The binder covers a surface on a helix-turn-helix protein from Alphaproteobacteria that combines a charged helical stretch, a neighboring helix bearing a tryptophan, and a C-terminal tail ending in phenylalanine.

Target sequence: MKPKRSKMTIPDPLLGLLSRMGSDLSAARRAQAITQDDMAGRLNVARRTLIRMERGDPTVSLGAYATAAWVLGLEERFLSGFHPGTEEGREARLALPKRVRQPAADLDF

Starting sequence of the 77-residue minibinder: NRLAERRVADFRRNVESYLRRQEGRPLDREAARRRGRAMGYHHLNILERNGVDVEAVAQAFHDAYYEALDEFLRSQQ

Predicted starting complex, target first:
């Protein structure tokens, strides 16, 4: 028998930083007049999951946080943390087409 | 189909939010189309994973995009 472990062991100082990240997510959402129900729908997550994200819950997937940033137009800022710190790299990533799985239907607009 | 209607409504809200962020600047129509397609494929992927015939709903996404765009352009006059 093995004790059930949290999937996440995180240094205490990081927990505080994640809590602030969650609060900032909430503020950014509210600044665009998006309700929690609306945002959760756009993310395809339960409203409870969004509430956990807005508290900085480290067990919510990175994909969910990245999608939230994308919905808010903040993906460049959110995803550039490992980038060498220049605006040039941000612009290049946004301009380039990505290999993306497309559903069977095509959108022509 | 309620799921499809929900995804189209969420898509429209995504497009509206993007366009609102462009206020006060000339709209880059090509960039807006690229962003709109990425947003649309996000929701279509959800529908496909849930067994919805995505070809049957593609027109609704096109209509939502152009309706949101038209409303935005009128608001900029």
């Amino acid at each position: 028998m093995k004790p059930k472990r949290s999937k996440m062991t995180i240094p205490d100082p990081l927990l505080g930083l994640l809590s602030r990240m969650g609060s900032d997510l909430s503020a950014a959402r509210r600044a665009q007049a998006i309700t929690q129900d609306d945002m959760a729908g756009r993310l395809n997550v339960a409203r409870r999951t969004l509430i956990r994200m807005e508290r900085g819950d480290p067990t919510v997937s990175l994909g969910a946080y990245a999608t939230a940033a994308w919905v808010l137009g903040l993906e460049e800022r959110f995803l550039s943390g490992f980038h060498p710190g220049t605006e040039e790299g941000r612009e290049a990533r946004l301009a380039l087409p990505k290999r993306v799985r497309q559903p069977a239907a095509d959108l022509d607009f | 189909n309620r799921l499809a209607e929900r995804r189209v409504a969420d898509f429209r809200r995504n497009v509206e939010s993007y366009l609102r962020r462009q206020e006060g600047r000339p709209l880059d129509r090509e960039a807006a189309r690229r962003r709109g397609r990425a947003m649309g494929y996000h929701h279509l992927n959800i529908l496909e994973r849930n067994g919805v015939d995505v070809e049957a709903v593609a027109q609704a996404f096109h209509d939502a995009y152009y309706e949101a765009l038209d409303e935005f352009l009128r608001s900029q006059q």

The binder's first helix lies along target D38, G41 and R42, its second meets target W70 and the tail, and its third reaches the tail's last residue, F109. All structures and binding changes here come from computation, not experiment. Each step mutates the parent sequence, meaning the best design so far, and mutations always refer to the binder.

## Step 1: L44→D

L44→D greatly reduces predicted target engagement. In the second helix, L44 rests against target P103 and L107, whereas the aspartate variant has no reliable bound pose. A charged carboxylate is probably a poor neighbor for these nonpolar side chains.

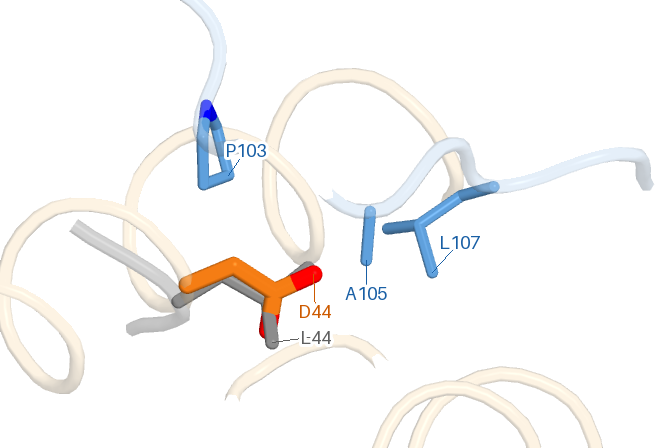
L44→D near target P103, A105 and L107, with the old side chain in gray, the new one in orange and target residues in blue. These views use one predicted model apiece and draw its polar contacts as dashes; the text follows the consensus of the predictions, so the two can differ.

## Step 2: R35→M + R49→E

For R35→M + R49→E, the computed verdict on binding is strongly unfavorable. Binder R35 packs against target W70, hydrogen-bonds to its backbone and forms a salt bridge with target E75. Methionine cannot make those polar links, which may outweigh any relief from removing the positive charge of binder R49 near target R101. No convincing pose emerges.

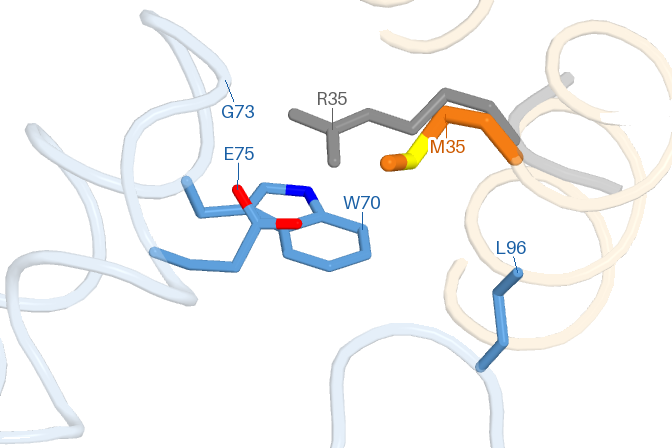
R35→M with target W70, G73 and E75.

## Step 3: R21→Q + R33→Y

On this prediction, R21→Q + R33→Y would make binding much weaker. From the first helix, R21 hydrogen-bonds to target Q32 and the backbone of V71 and L72, while R33 in the second helix touches target F109. The variant cannot be placed reliably. Glutamine may be too short to bridge the same partners, though either mutation could be responsible.

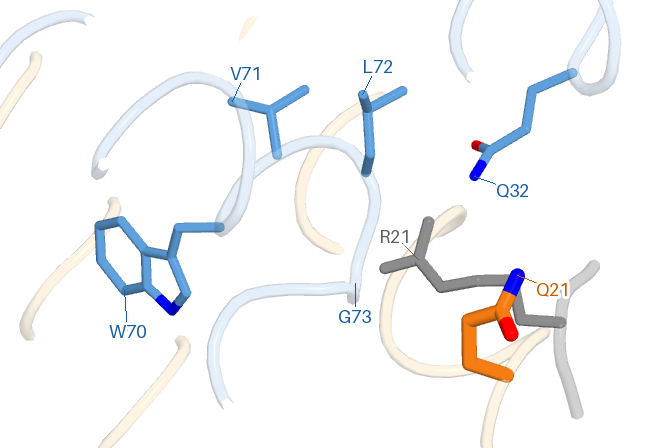
R21→Q with target Q32, V71 and L72.

## Step 4: D10→H

D10→H greatly improves predicted engagement. The first-helix aspartate packs against target G41 and R42 but sits close to another negative charge, target D38. Histidine keeps the packing without that pairing, so relief of repulsion is the likely explanation. Binder R21 loses its touch on target G73, but the variant still becomes the parent sequence.

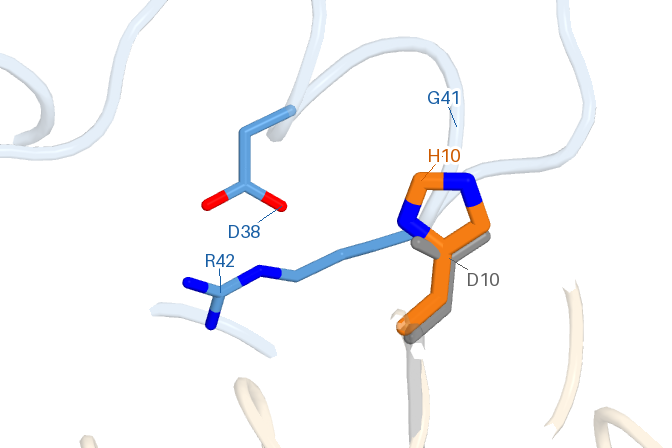
D10→H with target D38, G41 and R42.

## Step 5: M39→F + L44→A

The computed call on M39→F + L44→A is favorable, and both are carried forward. Phenylalanine takes over methionine's contact with target W70, plausibly offering the indole a broader, stiffer partner. Binder L44 has no consistent target contact in this parent, and alanine only grazes target L107. Elsewhere, binder F11 gains contact with target F109, while binder R35 stops packing on W70. Neither mutation can take the credit alone.

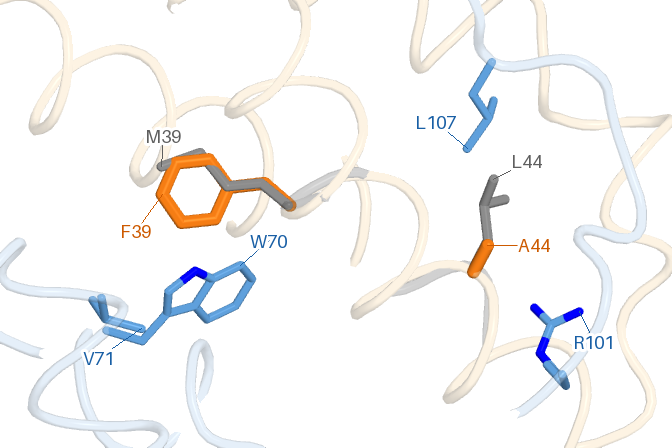
M39→F + L44→A with target W70, V71 and L107.

## Step 6: R37→Y

R37→Y is predicted to weaken binding sharply. This second-helix arginine lies against target L107 in the current parent, and the tyrosine variant finds no dependable pose. A rigid ring may fit along the tail less easily than a long, flexible, positively charged side chain.

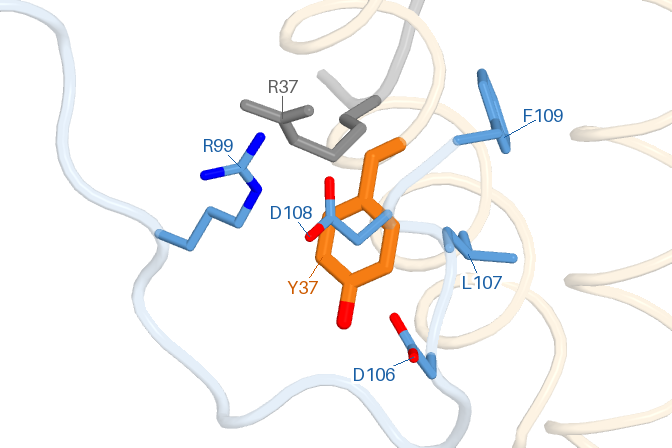
R37→Y with target L107, D108 and F109.

## Step 7: Y66→R

With Y66→R, modelled engagement falls far below that of the parent sequence. Y66, in the third helix, packs against target F109, and the arginine variant has no trustworthy pose. Swapping an aromatic ring for a charge probably spoils the nonpolar surroundings of that phenylalanine.

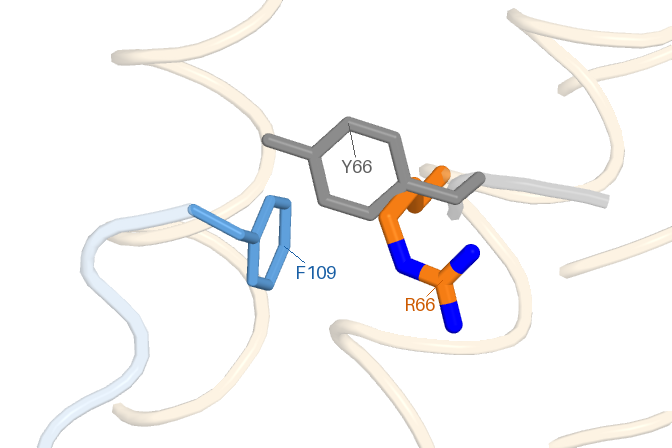
Y66→R with target F109.

## Step 8: R7→M + A44→V

R7→M + A44→V receives a strongly unfavorable binding prediction. Binder R7 loses its hydrogen bond to the backbone of target G41, and methionine makes no lasting contact in its place. Valine packs more fully against target L107, and binder N14 gains a hydrogen bond to target R42, yet these do not compensate. The lost backbone bond is one suspect, and valine's modest helix propensity is another.

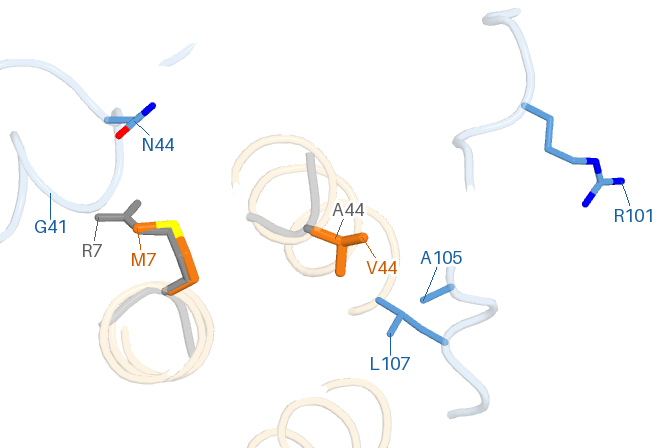
R7→M + A44→V with target G41 and L107.

## Step 9: R7→L + R13→L

The model expects R7→L + R13→L to make binding far weaker, and it yields no reliable pose. Leucine cannot reproduce binder R7's hydrogen bond to target G41. Binder R13 bonds to target R42 through backbone, so its role is harder to read. Losing both positive charges near target D38 may also hurt.

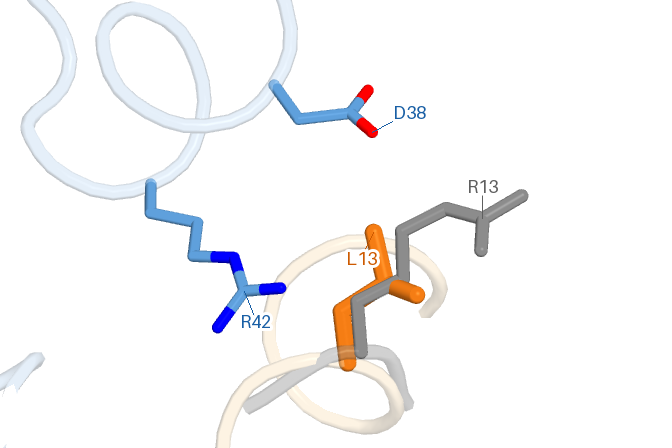
R13→L with target D38 and R42.

## Step 10: H10→Y + D70→R

H10→Y + D70→R improves predicted engagement, and the pair joins the parent sequence. Tyrosine packs against target G41 and R42 as histidine does, and its larger ring may cover them better. Binder position 70, in the third helix, has no persistent target contact with either side chain. It could act through overall charge or helix stability, so the contacts do not settle the source of the gain.

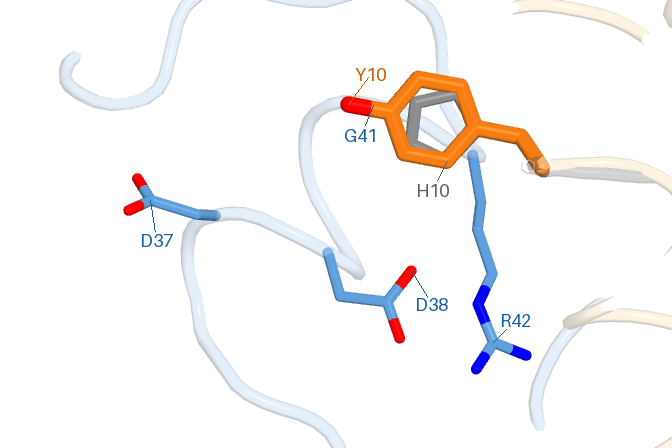
H10→Y with target D38, G41 and R42.

## Step 11: R13→F + F61→K

The predicted effect of R13→F + F61→K on binding is strongly unfavorable. In the parent, R13 has its backbone hydrogen bond to target R42, and third-helix F61 only brushes target L107 and F109. Those contacts hardly explain why the variant lacks a credible pose. Lysine might disturb the binder's own packing, or phenylalanine might suit the charged patch poorly.

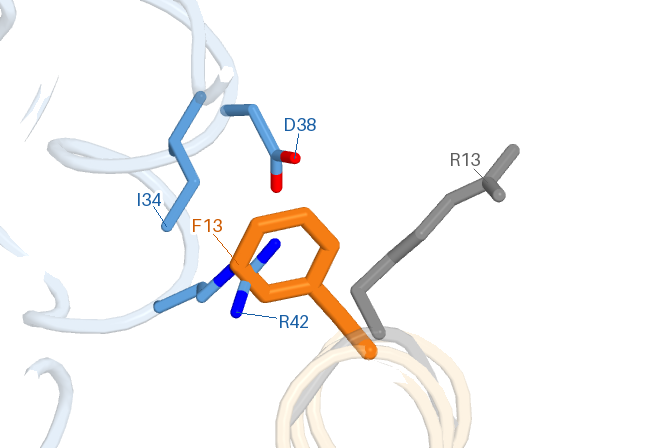
R13→F with target I34, D38 and R42.

## Step 12: S17→A + F39→I

On this prediction, S17→A + F39→I would weaken binding considerably. Alanine lacks the hydroxyl that links binder S17 to target R42. Isoleucine still meets target W70, and binder R35 regains its packing there. However, binder R13 loses its bond to R42 and binder R21 its packing on target L72, suggesting that the first helix sits less securely.

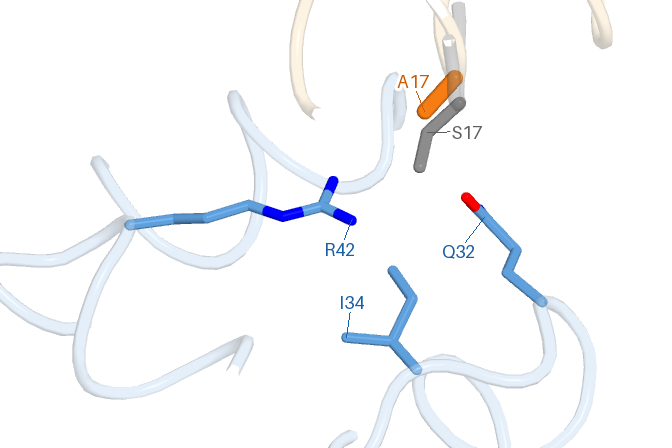
S17→A with target Q32, I34 and R42.

## Step 13: N14→S + H42→F

N14→S + H42→F reduces modelled engagement. Binder N14 packs against target R42, while the shorter serine just skims R42 and V71. Binder H42 touches target W70 and hydrogen-bonds to the backbone of target R42. Phenylalanine keeps W70 and adds target L43 and T67, but its ring cannot make that bond. The extra packing apparently fails to cover the losses.

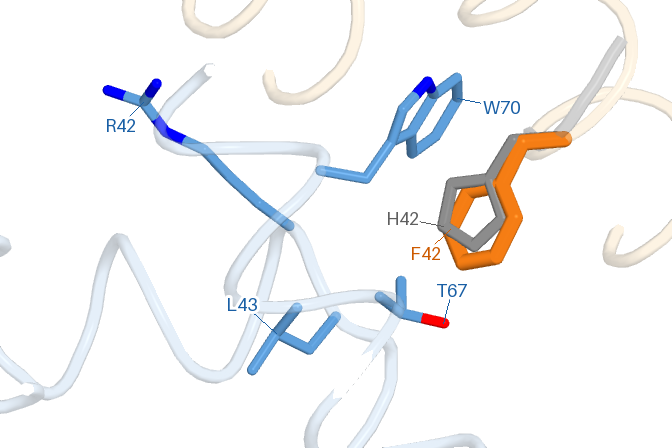
H42→F with target R42, L43, T67 and W70.

## Step 14: R20→S + R33→Y

The computed call on R20→S + R33→Y is neutral, and the parent sequence stays. A glancing contact between binder R20 and target Q32 disappears, as does the packing of binder R33 on target F109 and of binder R21 on target L72. These contacts seem dispensable. Tolerance of R33→Y here points toward R21→Q as the problem in step 3, although the parents differ.

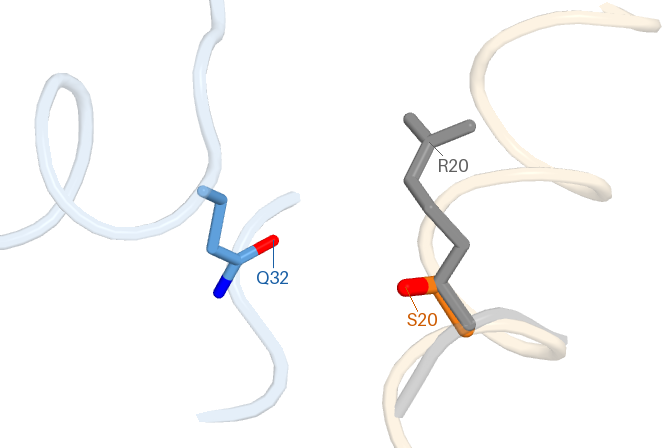
R20→S with target Q32.

## Step 15: R35→A + A38→P

R35→A + A38→P is expected to make binding much weaker, with no dependable pose. Alanine cannot supply binder R35's links to the target W70 backbone and E75. Binder A38 also rests on W70, and proline is likely to distort the second helix right at that contact. Either change could be enough.

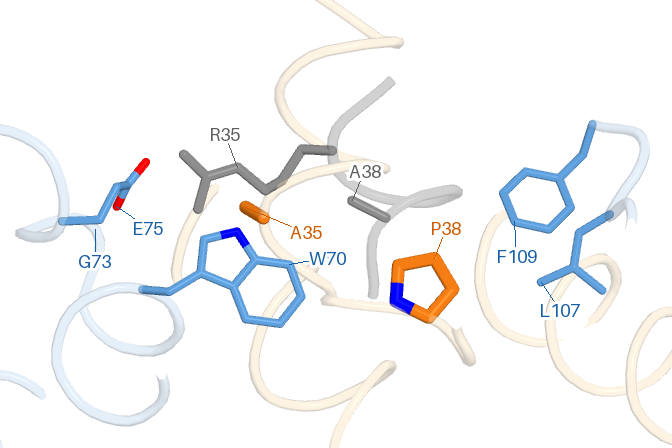
R35→A + A38→P with target W70, G73 and E75.

## Step 16: R37→A + H42→N

Predicted engagement drops steeply with R37→A + H42→N. In this parent, R37 packs against target F109 and hydrogen-bonds to its backbone, while alanine scarcely reaches the tail. Asparagine, though polar, keeps neither of histidine's contacts with target R42 and W70, and binder N14 also loses its packing on R42. Both replacements may simply be too short.

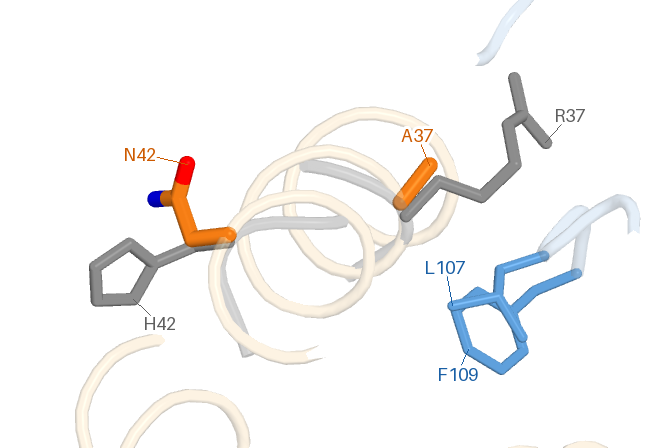
R37→A + H42→N with target L107 and F109.

## Step 17: R37→L + I46→V

R37→L + I46→V draws an unfavorable binding prediction. Leucine packs against target L107 and F109 but gives up arginine's backbone hydrogen bond. Valine preserves the contact of binder position 46 with target N44. Binder E48 and E55 gain contacts with target A104 and A105, respectively, without rescuing the design. Nonpolar bulk alone seems insufficient at position 37, though valine may contribute to the loss.

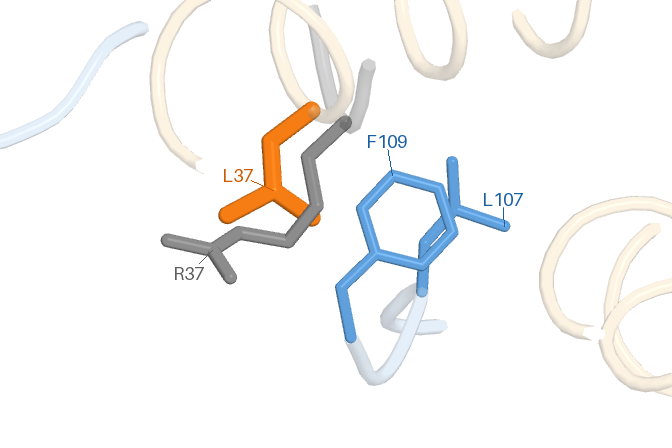
R37→L with target L107 and F109.

## Step 18: Y10→D + H42→F

On this prediction, Y10→D + H42→F would make binding far weaker, and no reliable pose remains. Aspartate replaces the ring lying on target G41 and R42 and presumably restores the repulsion from target D38, while phenylalanine cannot form histidine's hydrogen bond. The milder loss with H42→F in step 13 suggests that aspartate adds to the damage.

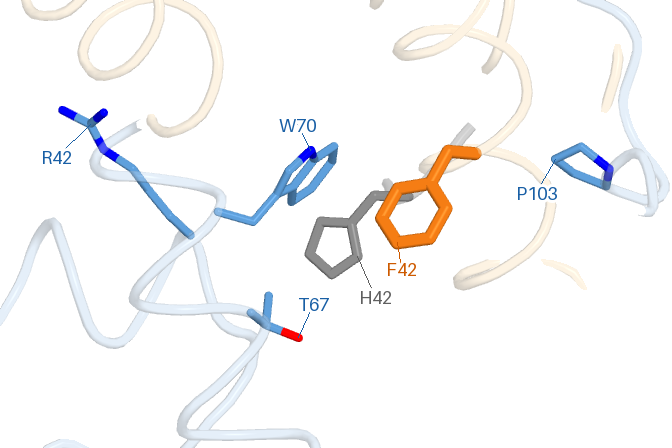
H42→F with target R42, T67 and W70.

## What this target wants

The best design comes from step 10 and carries D10→Y + M39→F + L44→A + D70→R relative to the start. It has a confidently modelled interface and is predicted to bind far better.

Final sequence: NRLAERRVAYFRRNVESYLRRQEGRPLDREAARRRGRAFGYHHANILERNGVDVEAVAQAFHDAYYEALREFLRSQQ

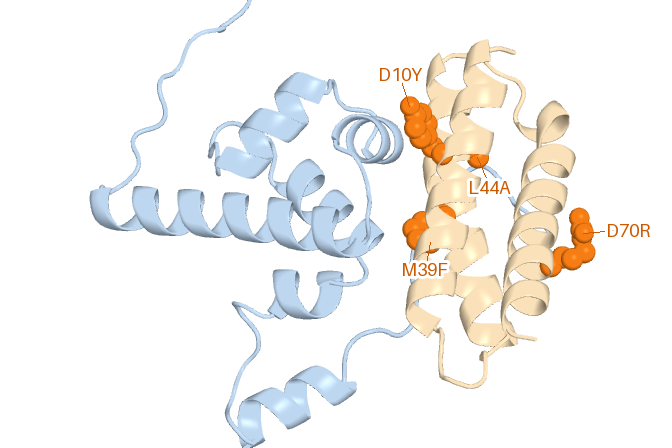
The final complex, with the target in pale blue, the binder in pale orange and side chains that differ from the start as orange spheres.

Over target G41 and R42, the predictions favor a histidine or tyrosine ring at binder position 10, and they disfavor aspartate so near target D38. They also favor keeping polar side chains that reach the target's backbone: binder R7 to G41, R21 to V71, R35 to W70, R37 to F109 and H42 to R42. Binder S17 adds a hydrogen bond to target R42, and R35 pairs with target E75. Most of these positions change only in pairs, so their individual weights remain uncertain.

Around target W70, the favored arrangement is a small residue at binder 38 and phenylalanine at 39 on an intact helix. Target F109 is met by binder aromatics F11, H62 and Y65, while binder 20 and 33 appear more forgiving. The predictions argue against aspartate at binder 44, arginine at 66, tyrosine at 37, and trading hydrogen bonds to the target for extra nonpolar packing.